Scientist: A tryptophan sits on a strand at this site on 8-oxo-dGTP diphosphatase from Salinivibrio, and the binder facing it is a nanobody.

The target is: MKPSKQSSPIRVVAGVAMYDKQVLVAQRQPDAQFISWWEFPGGKVELGETDQQALKREWLEEFGVEIQVGAPIIETEFDYGDKVIVLCSFWCEIIDGTLALNQHQAVYWSDPHRLDAGTFSAADRPLIDALRHRLESLPTSESAGVTDAIVSGA

The starting binder is: EVQLVESGGGVVQPGGSLRLSCAASGFNINDYFMEWVRQAPGKGPEWVSSIFSKINTILYADSVKGRFTISRDNSKNTLYLQMNSLRPEDTALYYCARGRGGIAIKGEINADYSSQGTLVTVSS

Computed backbone of the complex, before any changes:
Amino acid sequence: MKPSKQSSPIRVVAGVAMYDKQVLVAQRQPDAQFISWWEFPGGKVELGETDQQALKREWLEEFGVEIQVGAPIIETEFDYGDKVIVLCSFWCEIIDGTLALNQHQAVYWSDPHRLDAGTFSAADRPLIDALRHRLESLPTSESAGVTDAIVSGA
Amino acid sequence: EVQLVESGGGVVQPGGSLRLSCAASGFNINDYFMEWVRQAPGKGPEWVSSIFSKINTILYADSVKGRFTISRDNSKNTLYLQMNSLRPEDTALYYCARGRGGIAIKGEINADYSSQGTLVTVSS
Repeated sequence: MKPSKQSSPIRVVAGVAMYDKQVLVAQRQPDAQFISWWEFPGGKVELGETDQQALKREWLEEFGVEIQVGAPIIETEFDYGDKVIVLCSFWCEIIDGTLALNQHQAVYWSDPHRLDAGTFSAADRPLIDALRHRLESLPTSESAGVTDAIVSGA
Repeated sequence: EVQLVESGGGVVQPGGSLRLSCAASGFNINDYFMEWVRQAPGKGPEWVSSIFSKINTILYADSVKGRFTISRDNSKNTLYLQMNSLRPEDTALYYCARGRGGIAIKGEINADYSSQGTLVTVSS
């Protein structure tokens, strides 16, 4: 593994909450290029935090909820040239609070097979693949608000 | 048959309050994002709020956040909108809607069924 131009990688955490084989993704506000990327919510691990502490803090800030952090799902490394990011994802469960969007513009609870990976950053695509493999059982698309939501945007 | 029937509209002075109700039949509101939408005179529809109680999710338009409260009574299969600190710009036809596909987007309406609407007029 090649180190980044910095002395150590930037550690980023993401949480995957699941309900009825559907996972939570959220859409960021448009950036300066008017692109509204979807993501598995999380953020950078700050100095002095564990991964779990960072993920709890990020979900409280972004959604106003308390989570319990579960098992890791996948850890991936991405070299952006000017920096290296290690993305660590965990199962999580909302245990208190009402989910609100404090920093995002949309929320989607979706079967991972319905997600359009092209609307996610490249860093999130391995996680989508891992979720699809872990949830290869029969789709649950026949229940609960099935109209195909346009996650890919337009 | 899916039906959504709203009530509770009326005329109120600025700073006043109203509570809207939306009774649903033909489906269980717990299984969907449920939405409130409004349409002011001469304008297009505007998303107001969404709720999905199975995963305890509530969203508000920035224009109403802190003043309006969406809620539901699952035993009555009924959706509510408590509107406080009403302003003249809140004057609109308000209707409830059933959300499509497990998604809620702030500022966007995403519904497959809606009620006919109840008029709220905020005027001095």

Colleague: Every structure and outcome here comes from computation, with no experiment behind it. Numbering runs sequentially along each chain and follows no antibody scheme.

That tryptophan is the target's W109. The binder's G102, A104 and K106 pair backbone to backbone with target W109, V107 and Q105, as neighbouring strands do in a sheet. In the binder's CDR2 loop, N56 and I58 make similar hydrogen bonds with target L99.

Scientist: Hypothetically, would K54R/A104V make this binder worse or better at binding?

Colleague: Far worse, by prediction. In the starting design, our reference, K54 in CDR2 rests against target Y19, while A104 holds target V107 through its backbone. Arginine keeps the charge in a broader group, and valine adds branching. The design has no reliable pose, so I can't say which substitution does the damage.

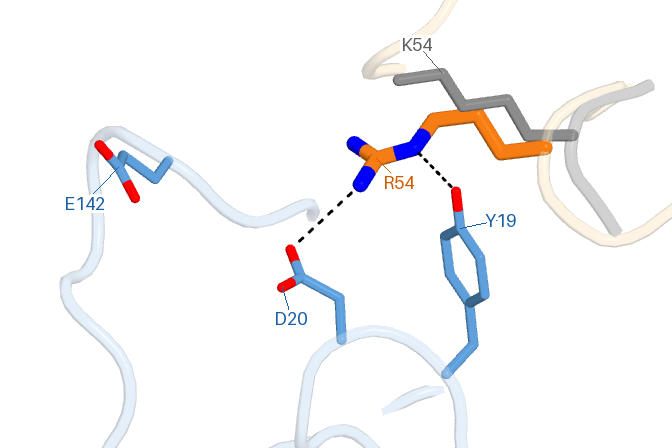
K54R is shown with target Y19, D20 and E142, the old side chain in gray, the new one in orange and target residues in blue. Only one of the repeated predictions is pictured each time, with dashes for its possible hydrogen bonds; the description keeps to bonds found in a majority of the models.

Scientist: After F33L/D112S, does the binder attach better than before?

Colleague: No, it is predicted to attach far less well. The reference's F33, in CDR1, lies against target W109, whereas its D112 has no lasting contact. Giving up an aromatic ring beside tryptophan may be costly, but a charge disappears too, and the new contacts are uncertain.

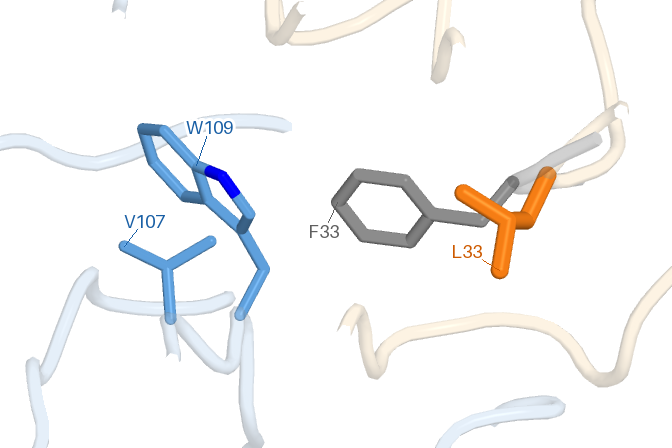
F33L is shown beside target V107 and W109.

Scientist: Does N56M/I105L leave binding intact?

Colleague: No, it severely impairs predicted binding. Binder N56 hydrogen-bonds to target T98 and the backbone of G97, which a methionine side chain cannot reproduce. Binder I105 touches target A106, and leucine moves its branch point outward. With no dependable placement for this design, neither difference is established as the cause.

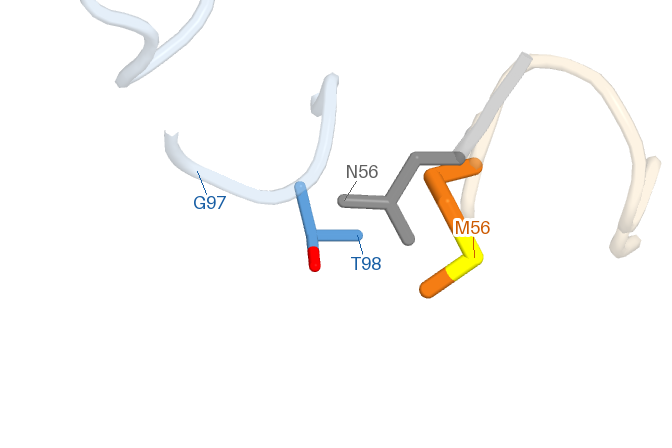
N56M, laid onto the earlier design's pose, is shown with target G97 and T98.

Scientist: How does the Y32N/A104L design bind compared with the reference?

Colleague: It is expected to bind much more weakly. In the reference, Y32 of CDR1 leans on A144 and G145 near the target's C-terminus, and asparagine offers less surface for that. Leucine adds considerable bulk where the binder pairs with target V107. Either could matter, but no clear bound arrangement emerges.

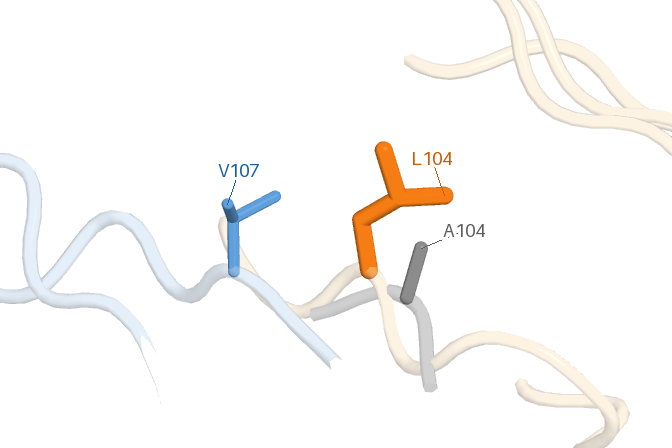
A104L is shown next to target V107.

Scientist: Is N56L/R100Y bad news for binding?

Colleague: Yes, the prediction is plainly worse. Leucine is about the size of the binder's N56 but lacks its amide for hydrogen bonding at target G97 and T98. Binder R100, which touches target T147, trades a flexible, charged side chain for a ring. Where the new residues settle is unresolved.

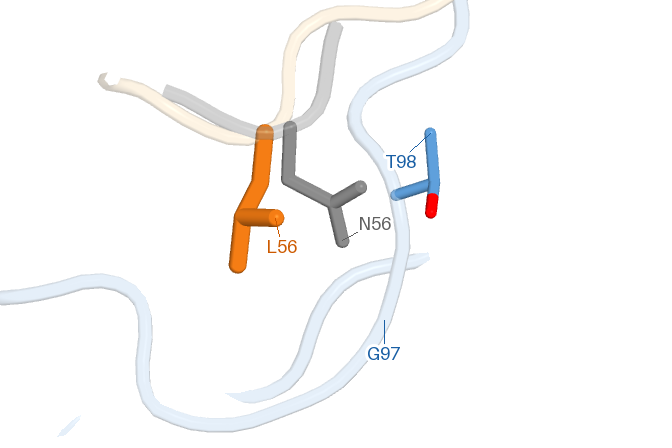
N56L is shown with target G97 and T98.

Scientist: Is the interaction likely to be reinforced by I103Y/A104V?

Colleague: No, it is predicted to be badly undermined. Binder I103 nestles against target W38 and Y108, and a larger, rigid tyrosine may fit poorly there. That is only an inference, since the pose is uncertain. A104V again comes with a partner, so its own effect is unknown.

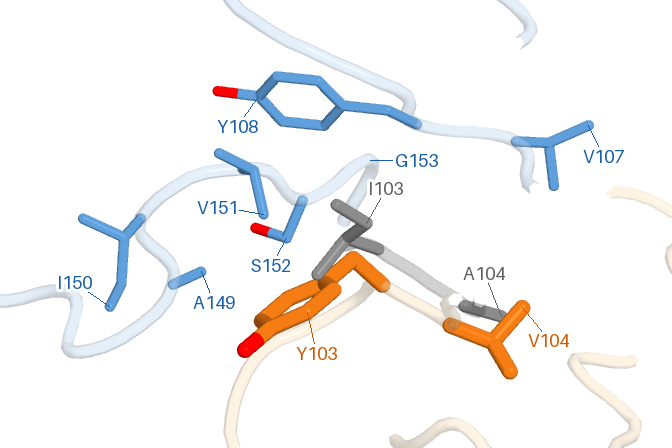
I103Y/A104V is shown with target V107, Y108 and A149 through G153.

Scientist: Would I58A/G102N/I105V make binding worse or better?

Colleague: Better, as computed, and this design becomes the reference. Binder G102 offers only backbone pairing with target W109. N102 keeps that, adds a hydrogen bond to the W109 backbone, lies against target Y108 and W109, and hydrogen-bonds to target Q22. A small amide seems well suited to this mix of rings and polar groups.

Binder A58 gives up isoleucine's contact with target T98 but stays paired with L99. V105 still touches target A106, and the binder's K106 gains a hydrogen bond to the backbone of target L101. N102 shows the most visible gain, though the credit belongs to the three substitutions together.

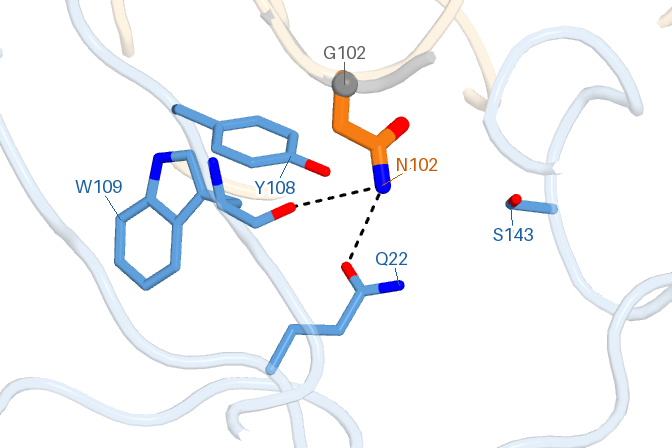
G102N is shown among target Q22, Y108, W109 and S143.

Scientist: With Y32H/K54S added, does the binder attach better?

Colleague: No, its modelled attachment is far poorer. The reference's Y32 now only grazes target A144, while K54 still lies along target Y19. Serine is too short to offer the hydrocarbon stretch that lysine lays against a ring. That might contribute, but the design can't be placed reliably and histidine may share the blame.

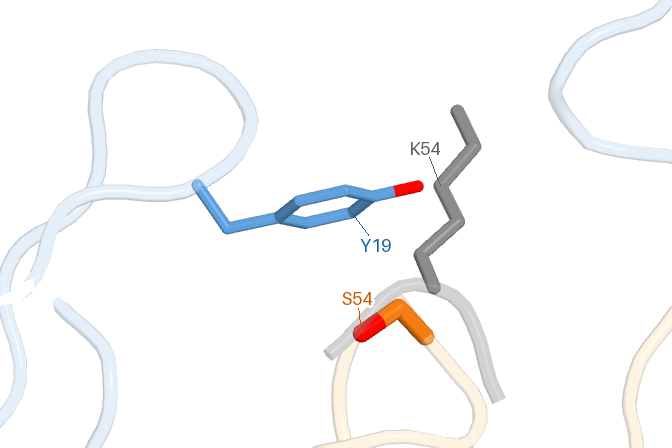
K54S is shown beside target Y19.

Scientist: Does I103M/A104L leave binding intact?

Colleague: No, predicted binding falls sharply. Flexible methionine replaces the branched I103 against target W38 and Y108, and leucine enlarges the residue paired with target V107. Both designs containing L104 fare badly, which could mean crowding, but neither isolates it or yields a trustworthy pose.

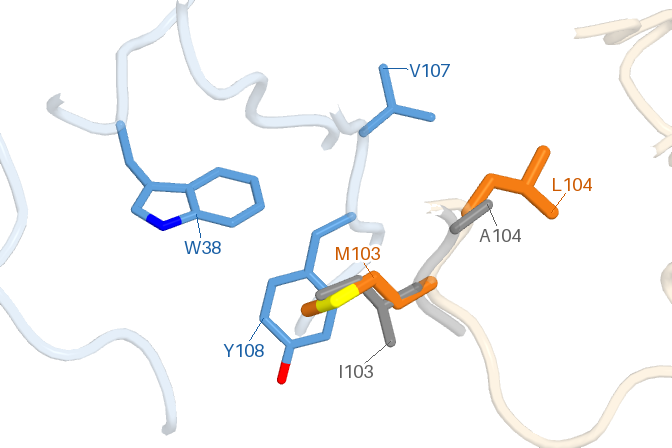
I103M/A104L is shown with target W38, V107 and Y108.

Scientist: Describe how I55L/N56Y/T57N binds compared with the reference.

Colleague: More weakly, according to the prediction. Within CDR2, L55 keeps isoleucine's contacts with target Y19 and W109. Y56, however, loses asparagine's hold on target G97, T98 and L99. Where T57 sits against target L99, N57 merely brushes L99 and W109.

The binder's A58 also loses its pairing with target L99, and N102 loses its contact with target Y108 and a hydrogen bond to the W109 backbone. Although binder F52 picks up target V107, I infer that CDR2 is loosening from the target loop.

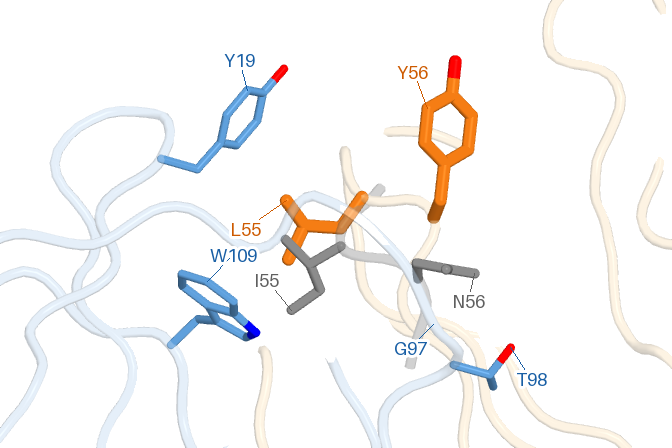
I55L/N56Y is shown with target Y19, G97, T98 and W109.

Scientist: Is V105K/K106L bad news for the binder?

Colleague: No, it's good news for predicted binding, and both substitutions join the reference. Binder K105 keeps valine's contact with target A106 and also reaches target Q105, lying against it and forming a hydrogen bond. Binder L106 loses lysine's hydrogen bond to the target L101 backbone, yet still touches L101, stays paired with Q105 and now rests against it too. Meanwhile N102 slips off target Y108.

Plausibly, a long polar side chain suits the glutamine while leucine suits the neighbouring leucine, but their effects can't be separated.

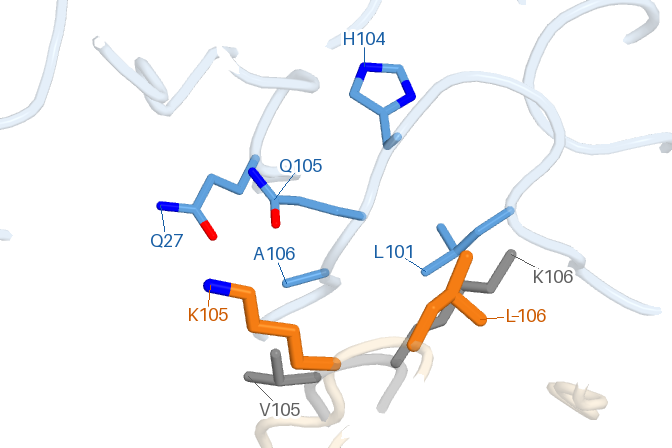
V105K/K106L is shown with target Q27, L101, H104, Q105 and A106.

Scientist: Is K54F/L59V/I103V likely to reinforce the interaction?

Colleague: No, it is expected to undermine it greatly. In the reference, K54 meets target Y19, L59 covers target A100 and L101, and I103 meets target W38 and Y108. The valines shorten hydrophobic side chains and may leave gaps, while phenylalanine brings a rigid ring. No settled pose is available to distinguish these possibilities.

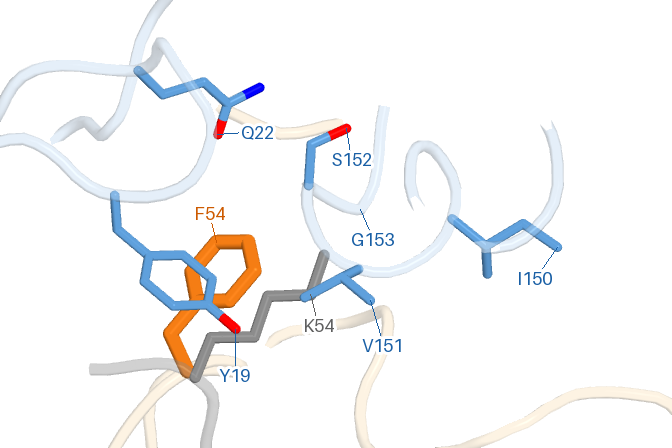
K54F, laid onto the earlier design's pose, is shown with target Y19, Q22 and I150 through G153.

Scientist: Hypothetically, would A58I/N102G/L106K make it worse or better?

Colleague: Far worse in the prediction. These substitutions restore starting residues, leaving only the binder's K105 changed. Glycine removes the side chain that meets target Q22 and W109, lysine replaces the leucine against target L101 and Q105, and isoleucine restores bulk beside target L99. The new contacts are unclear, but K105 alone appears unable to sustain the gains.

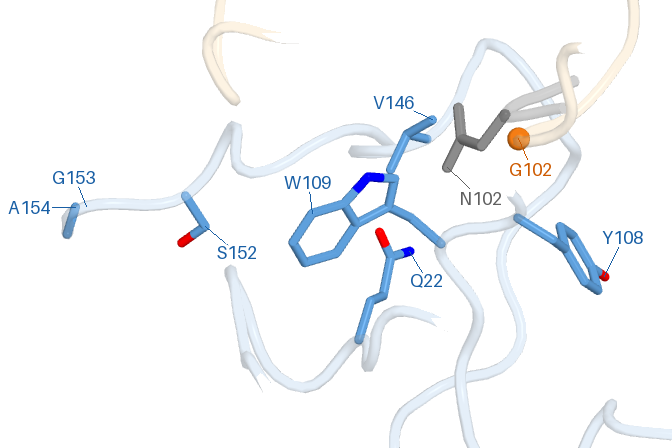
N102G is shown with target residues including Q22, Y108 and W109.

Scientist: After T57L/A104V, does the binder attach better than before?

Colleague: Yes, it is predicted to attach far better, and this becomes the reference. Binder L57 keeps threonine's contact with target L99 and extends to V107. Binder V104 preserves the backbone pairing with target V107 and adds side-chain contact with W109. The binder's F33 and N102 regain target W109 and Y108, respectively. In exchange, N56 lets go of target T98 and N102 loses its hydrogen bond to target Q22.

Fuller hydrophobic packing seems to outweigh those losses. A104V also appears in two much poorer designs, so either its partners there cause the harm or valine needs these surroundings.

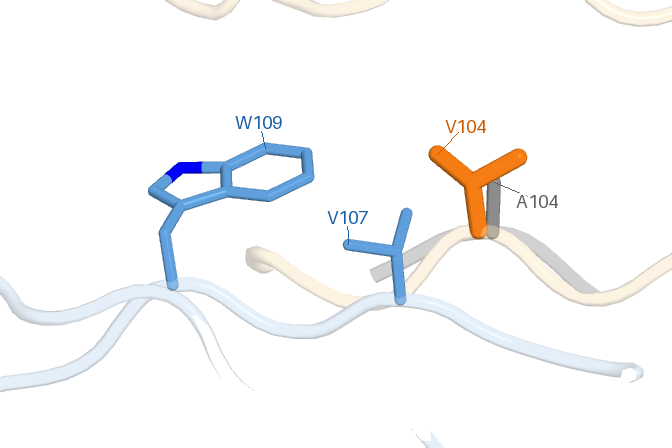
A104V is shown with target V107 and W109.

Scientist: Does F52H/R100Q leave binding intact?

Colleague: No, it strongly impairs computed binding. F52 in CDR2 lies against target W109, and the smaller, more polar histidine makes no persistent contact. Binder L57 also loses target V107, and V104 loses W109. Neither R100 nor Q100 steadily touches the target, so I suspect the lost phenyl ring unsettles the hydrophobic cluster, though no design isolates it.

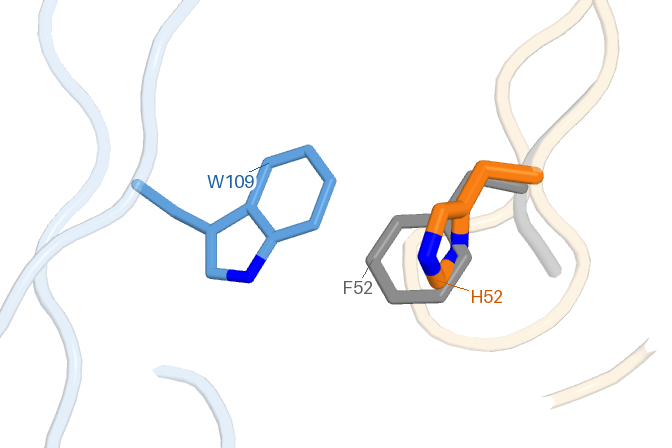
F52H is shown beside target W109.

Scientist: How does N56W/I103M bind compared with the reference?

Colleague: It is predicted to bind about as the reference does, and is not carried forward. Binder W56 loses asparagine's hydrogen bond to the target G97 backbone, but stays paired with L99 and spreads over target I94, I95 and D96. Binder M103 touches target W38 and Y108, where I103 now meets only Y108. New packing may offset the lost bond, so neither original residue looks indispensable here.

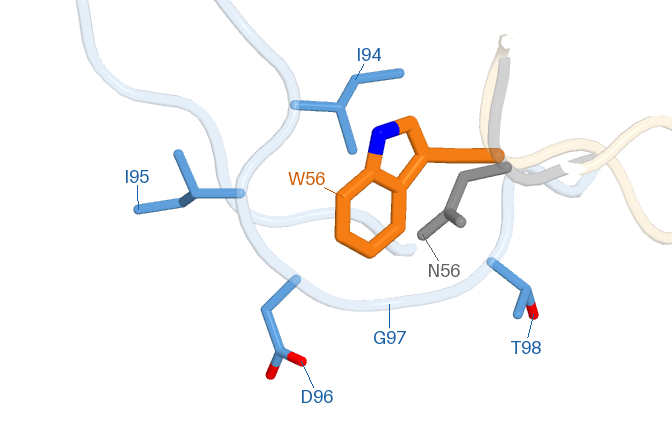
N56W is shown with target I94, I95, D96, G97 and T98.

Scientist: Which design comes out best overall?

Colleague: The one carrying T57L/I58A/G102N/A104V/I105K/K106L relative to the start. Its predicted binding is far better than the starting design's, and its interface is modelled with confidence.

Its sequence is: EVQLVESGGGVVQPGGSLRLSCAASGFNINDYFMEWVRQAPGKGPEWVSSIFSKINLALYADSVKGRFTISRDNSKNTLYLQMNSLRPEDTALYYCARGRGNIVKLGEINADYSSQGTLVTVSS

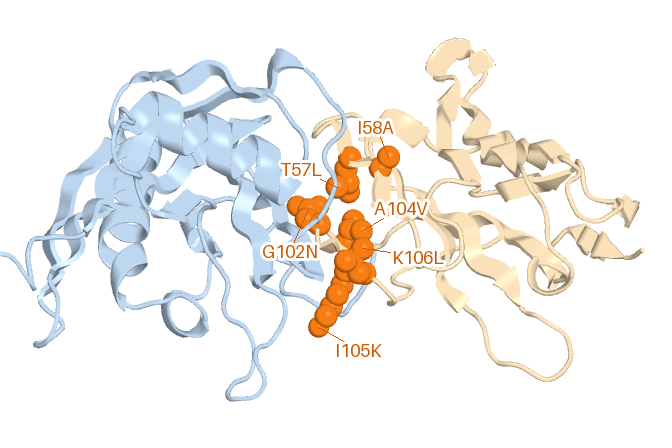
The whole final complex is shown with the target in pale blue, the binder in pale orange and side chains that differ from the start as orange spheres.

Scientist: So what does this target want from a binder?

Colleague: The predictions favor backbone pairing surrounded by hydrophobic packing. Binder positions 102, 104 and 106 pair with target W109, V107 and Q105, while 56 and 58 pair with target L99. Around target W109, they favor the binder's aromatic F33 and F52, aliphatic I55 and V104, and a small amide at 102.

Leucines at binder positions 57, 59 and 106 suit the surface formed by target L99, A100, L101 and V107. The favored design also has a small residue at 58, a nonaromatic hydrophobic one at 103 against target Y108, and a long polar one at 105 beside target Q105.

The predictions disfavor designs that remove the phenyl rings at binder 33 or 52, replace K54, put leucine at 104, shorten 59 and 103, or lose the pairing with target L99. Since every substitution comes in company, those cautions apply most firmly to the combinations described.